The target is a DUF192 domain-containing protein from Candidatus Micrarchaeota. Its site combines a short helix with neighboring loops and part of a strand.

Target sequence: MSFPAEFEIADTMLKRARGLMFRSKIEKPLLFILPSESRESSTIHSFFVAFPFDAVFLNSKGIVVDIRENIQPFTLRITPVKPAKYIIELRAGEVRRRKIRIGSKLLRKAYI

Starting minibinder, 72 residues: DAFRELHRELSRILLGRMGIDPSLSPRELKRAVEAAAEESRRARASADDDEDAERVDRVIVSFLYAYIEAQQ

In silico complex, binder last:
Amino acid sequence: MSFPAEFEIADTMLKRARGLMFRSKIEKPLLFILPSESRESSTIHSFFVAFPFDAVFLNSKGIVVDIRENIQPFTLRITPVKPAKYIIELRAGEVRRRKIRIGSKLLRKAYI
Amino acid sequence: DAFRELHRELSRILLGRMGIDPSLSPRELKRAVEAAAEESRRARASADDDEDAERVDRVIVSFLYAYIEAQQ
Repeated sequence: MSFPAEFEIADTMLKRARGLMFRSKIEKPLLFILPSESRESSTIHSFFVAFPFDAVFLNSKGIVVDIRENIQPFTLRITPVKPAKYIIELRAGEVRRRKIRIGSKLLRKAYI
Repeated sequence: DAFRELHRELSRILLGRMGIDPSLSPRELKRAVEAAAEESRRARASADDDEDAERVDRVIVSFLYAYIEAQQ
């Protein structure tokens, strides 16, 4: 099944670097379109993020390969267990609420 | 020390997310970061990014420049 949410899209270099930094809240899910499908380029952090959040890592086919729930502020180096092309960052608890699982196909079209 | 290590580690994660190879020379890293800043300025002209996003981008660029200078 597909993920029908409206996304804020991080489609420039600095948008990908900025992420959730210095925000007060997540208005809508943030979709990162990574420059390559690797574990290193899909490593995230939560420095300068003042609230917990969920992260979902997807391969180039839009399939979930790793999930990290309730990431706390000031966490360094959160690397997915498999390479990812996309990351979706959500309000904490949204992964459970939406019943997202490893193997779920969340994205059906390529985001260039 | 611990603060320098955090700065290095966070800078490398940020560069990776931008698609910039952190093993590039300092000169190449500066050019890549400036290209990213120019990309962002161009995107703001056609998008609804606000003044706060611009301010955060300047902080990130400055943070990365400090890291790059420390490599020299």

The target helix presents Met13, Leu14, Arg16, Ala17 and Arg18, while its loops supply Met21, Phe22, His45, Phe47, Leu76 and Arg77. Below, target residues are always marked as such, and all others are the binder's. Every structure and outcome here is a model's prediction, and none comes from an experiment. Each mutant is made from and compared with the reference, the best design so far, initially the starting sequence.

What does A36M+E39D do in binder helix 2?

Prediction: Computed binding goes down sharply. Met36 keeps alanine's contact with target Met13 and adds target Leu14. Asp39, however, loses glutamate's packing against target Thr12 and Met13 and its hydrogen bond to the latter's backbone, perhaps because it is one carbon shorter.

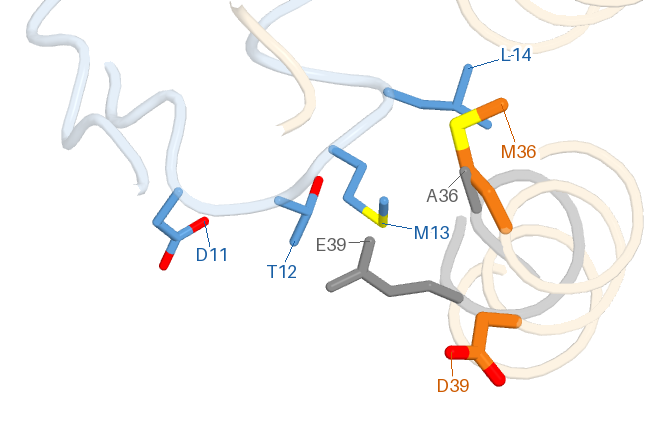
A36M+E39D beside target Thr12, Met13 and Leu14, with old side chains gray, new ones orange and target residues blue. Only one of the repeated predictions is pictured each time, with dashes for its possible hydrogen bonds; the discussion ignores those that don't recur across predictions.

How does I13D+R17W fare in helix 1?

Prediction: It is a far poorer predicted binder. In the reference, Ile13 nestles among target Thr43, His45, Leu76 and Arg77, while Arg17 meets target Arg16 and Phe32. The mutant cannot be placed reliably, so the cost of burying aspartate or fitting tryptophan remains conjecture.

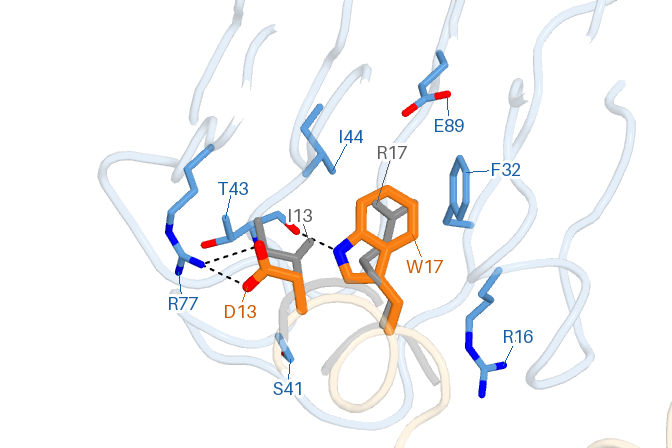
I13D+R17W near target Arg16, Phe32, Thr43 and Arg77.

What follows from A36P+V61E, in helices 2 and 3?

Prediction: A large predicted loss. Valine's packing against target Leu14 dwindles to a graze with glutamate. Pro36 reaches that leucine, but Glu39 loses its hold on target Met13. Proline may distort the helix, and a charge probably suits this nonpolar patch poorly.

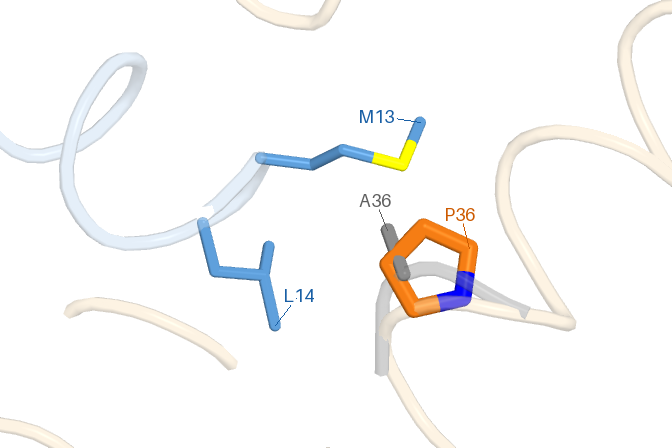
A36P beside target Met13 and Leu14.

How does I13K+A53L, in helices 1 and 3, compare?

Prediction: Predicted affinity decreases greatly, and no dependable binding arrangement emerges. Ala53 only brushes target Arg18 in the reference, whereas Ile13 is well packed. Since both charged replacements of Ile13 accompany large losses, this position likely prefers a hydrophobic side chain.

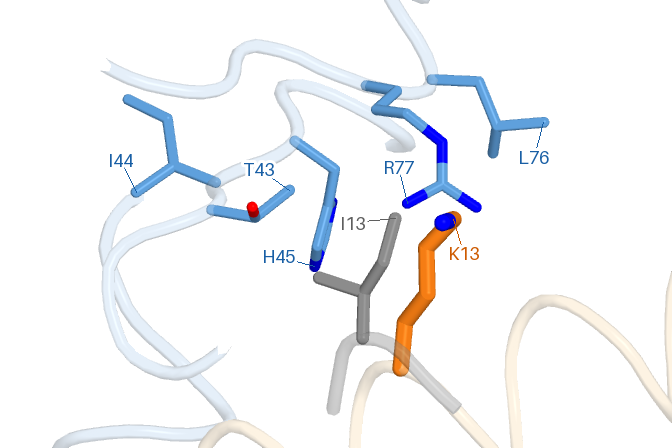
I13K among target Thr43, His45, Leu76 and Arg77.

What happens with G19A+A37Y, in the first loop and helix 2?

Prediction: The pair is predicted to impair binding. Ala19 and Tyr37 turn glancing contacts into packing against target Pro35 and Leu14, respectively. Yet Met18 loses its backbone hydrogen bond to target Arg16, and Val61 leaves target Leu14, suggesting that added bulk displaces existing interactions.

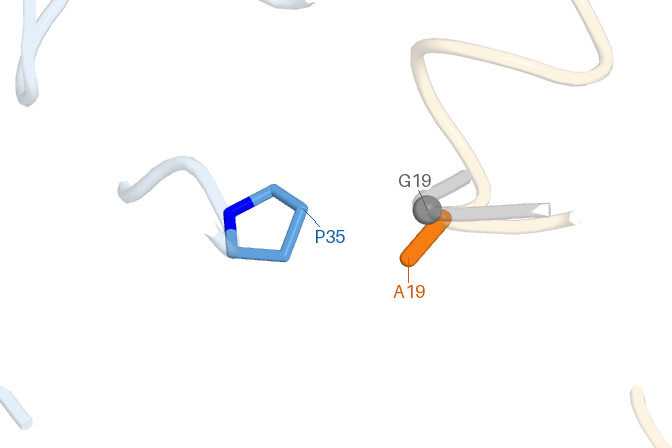
G19A next to target Pro35.

What comes of rearranging helix 3 charges with A53E+D57R?

Prediction: Computed binding is about unchanged, and the reference stays. Arg57 still lies against target Leu14 but gives up aspartate's salt bridge to target Arg18. Glu53 now bridges to that arginine, which may compensate.

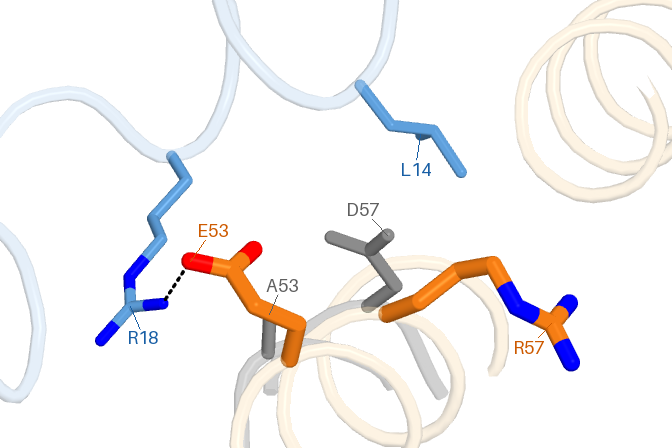
A53E+D57R beside target Leu14 and Arg18.

What is the effect of M18F+V61N, in helices 1 and 3?

Prediction: Predicted affinity decreases steeply. The reference's Met18 covers target Met13, Leu14 and Ala17, with Val61 sharing the leucine. A rigid ring and a polar amide may fit this patch badly, but the mutant's placement is too uncertain to tell.

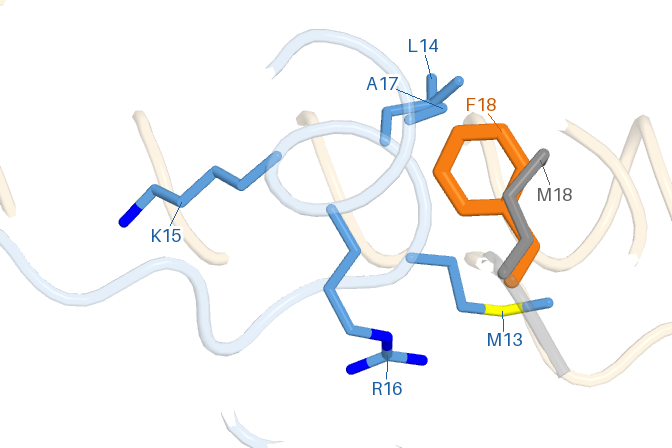
M18F laid onto the earlier design's pose, near target Met13, Leu14 and Ala17.

And M18W+S40M, in helices 1 and 2?

Prediction: This is a much poorer predicted binder, again without a trustworthy placement. Met18 and Ser40 both touch target Leu14 in the reference, so enlarging them together could crowd the target helix.

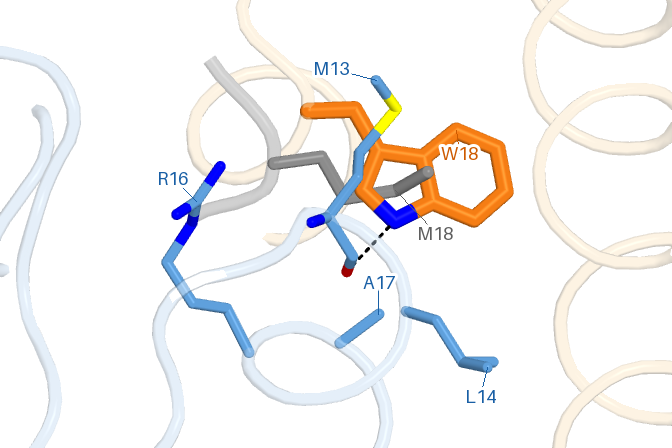
M18W near target Met13, Leu14, Arg16 and Ala17.

What does L6V+L14Y do along helix 1?

Prediction: It is predicted to impair binding severely. The shorter Val6 retains target Phe47 but loses target Leu76. Tyr14 extends beyond leucine's partner, target Ala17, to target Met21 and His45, while Arg17 leaves target Phe32. The added contacts apparently cannot offset lost packing or the ring's bulk.

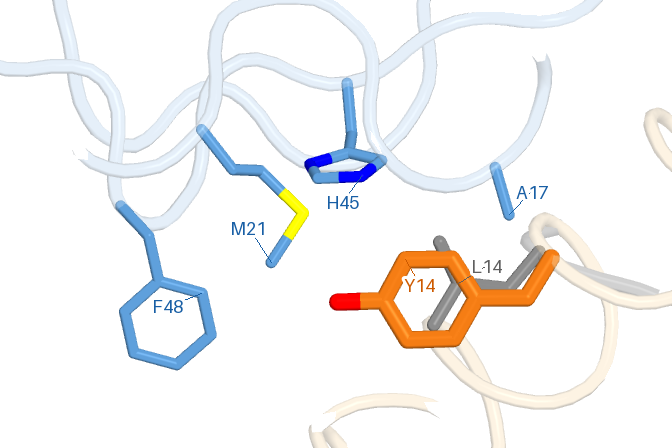
L14Y among target Ala17, Met21, His45 and Phe48.

How do the loop edits G19F+D49E fare?

Prediction: Computed binding goes down. Neither acid at position 49 engages the target consistently. Phe19 packs against target Leu34 and Pro35, but neighboring Met18 loses its hydrogen bond to target Arg16, Ile20 leaves target Met13, and Ile13 leaves target Thr43. Glycine may permit a turn that larger residues disturb.

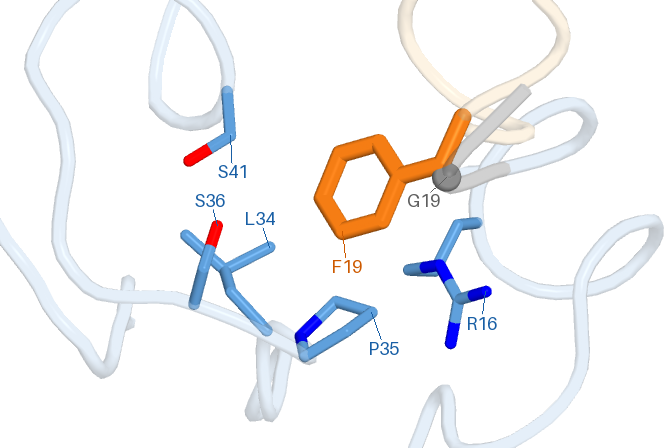
G19F near target Arg16, Leu34 and Pro35.

What results from R17Y+A53D?

Prediction: The predicted loss is large. Asp53 gains a salt bridge to target Arg18. Tyr17 trades target Phe32 for target Ala17, Thr43 and Ile44, hydrogen bonding to the threonine's backbone. Meanwhile, Met18's backbone hydrogen bond and Leu10's contact with target Leu76 disappear. The ring may shift helix 1, though the contacts do not fully explain so large a drop.

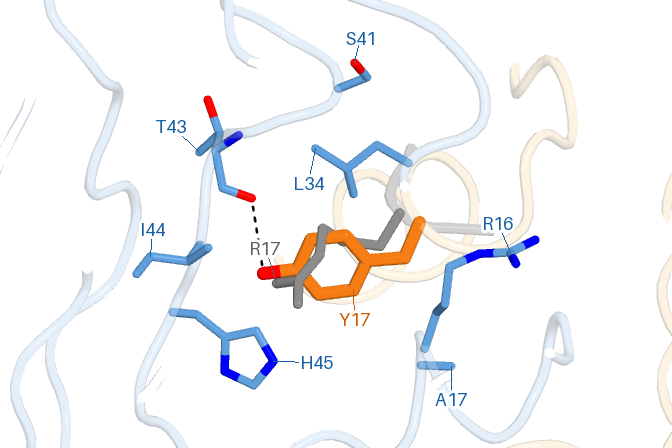
R17Y among target Arg16, Ala17, Thr43 and Ile44.

How does R4I+E39A, in helices 1 and 2, compare?

Prediction: Predicted affinity decreases. Position 4 has no lasting target partner before or after. Ala39 forfeits glutamate's packing against target Thr12 and Met13 along with its hydrogen bond, making that edit the likelier cause, consistent with the Asp39 mutant.

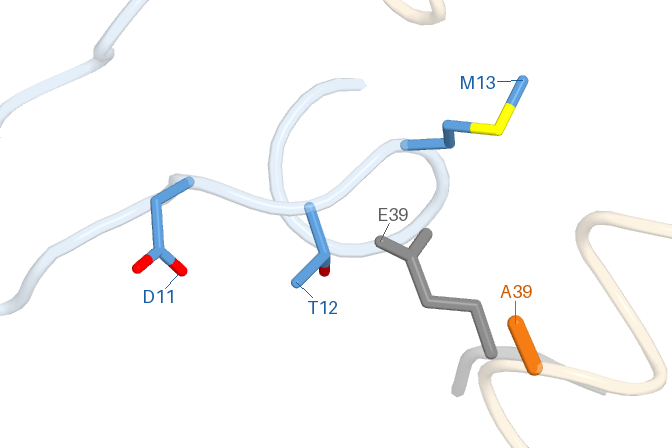
E39A beside target Asp11, Thr12 and Met13.

What happens with D49W+A53D?

Prediction: A predicted gain, and this mutant becomes the reference. Asp53 takes over the salt bridge to target Arg18 from Asp57. Val59 picks up target Phe22, Ile60 target Met21, and Ala36 target Leu14, although Ser40 leaves that leucine and Leu10 leaves target Leu76. Trp49 makes no persistent contact, so the newly placed acid is the more plausible contributor, but neither edit is tested alone.

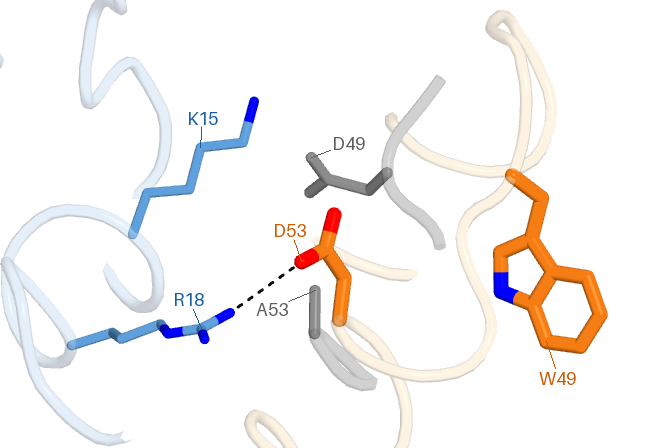
D49W+A53D with target Lys15 and Arg18.

What does L10R+A32N, in helices 1 and 2, do to this reference?

Prediction: Computed binding goes far down. Position 32 merely skims target Met13 either way. Leu10 rests against target His45 and Phe48, whereas Arg10 meets target Phe47 and Phe48. Met18's backbone hydrogen bond and Ile60's contact with target Met21 vanish. This aromatic surface probably accommodates leucine more easily than a charge.

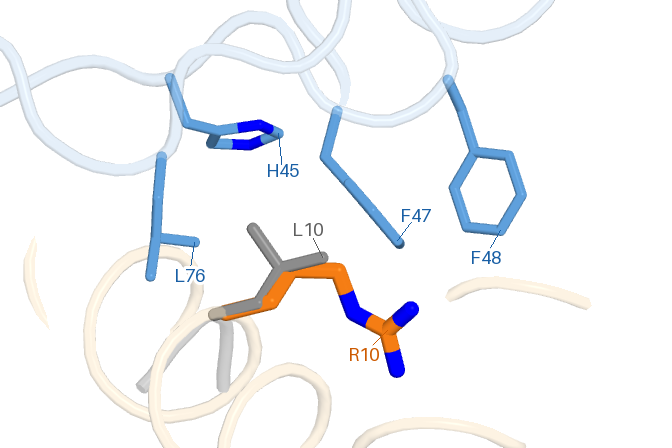
L10R near target His45, Phe47, Phe48 and Leu76.

What follows from M18A+G19A, where helix 1 ends?

Prediction: The pair is predicted to impair binding greatly. Ala18 keeps target Met13 but loses target Leu14 and Ala17, plus the backbone hydrogen bond to target Arg16. Ala19 again settles against target Pro35. With both smaller and aromatic replacements accompanying losses, methionine's flexible length seems well matched here, though removing glycine may also contribute.

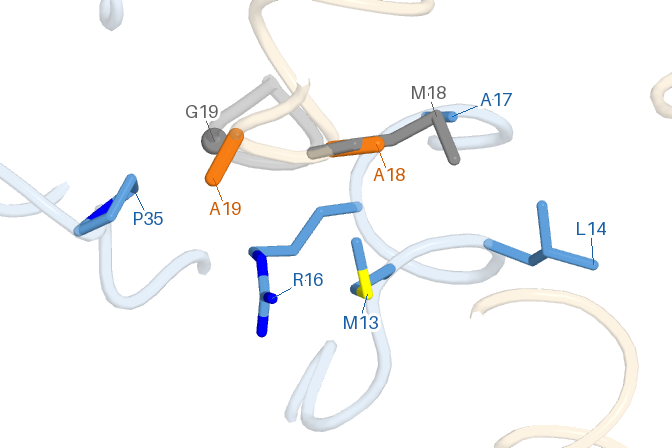
M18A+G19A near target Met13, Leu14, Arg16, Ala17 and Pro35.

How does L14M+R17Q fare in helix 1?

Prediction: Predicted affinity increases, and both edits are kept. Met14 touches target Ala17 as leucine does. Gln17 preserves the packing and backbone hydrogen bond to target Arg16 but drops target Phe32 and arginine's additional hydrogen bond. Leu10 moves from target Phe48 to target Phe47 and Leu76. Removing a positive charge beside target Arg16 may ease repulsion, and flexible methionine may help the helix settle, but their effects cannot be separated.

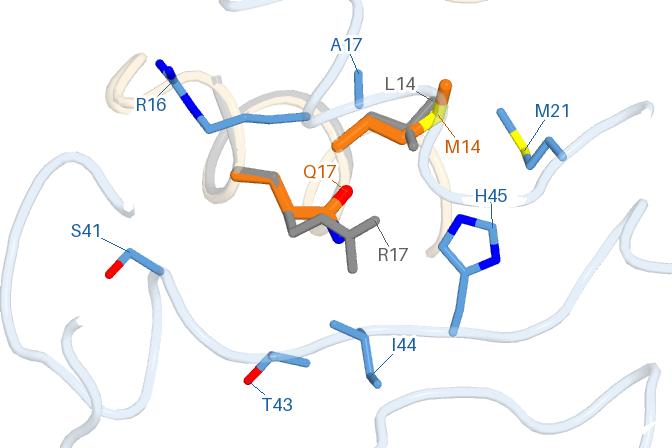
L14M+R17Q near target Arg16, Ala17, Met21 and His45.

The best design overall is L14M+R17Q+D49W+A53D, a far better predicted binder than the start, with a confidently modelled interface.

Final sequence: DAFRELHRELSRIMLGQMGIDPSLSPRELKRAVEAAAEESRRARASADWDEDDERVDRVIVSFLYAYIEAQQ

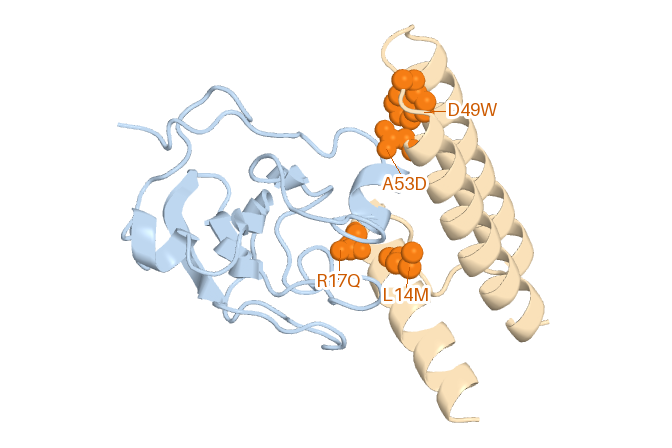
The final complex, with the target pale blue, the binder pale orange and side chains that differ from the start as orange spheres.

The predictions favor hydrophobic Leu6, Leu10 and Ile13 against the patch formed by target His45, Phe47 and Leu76, with Glu9 pairing with target Arg77. Around the target helix, they favor flexible Met14 and Met18, neutral Gln17, glycine at 19 and a glutamate at 39 that reaches the backbone of target Met13. On helix 3, they favor an acid at 53 facing target Arg18, with nonpolar Val56, Val59, Ile60 and Val61 covering target Phe22, Met21 and Leu14. Because edits come in pairs, individual preferences remain inferences, but the predictions argue against charges at 10, 13 or 61, aromatic rings at 14, 17 or 18, shorter side chains at 18 or 39, and added bulk at 19.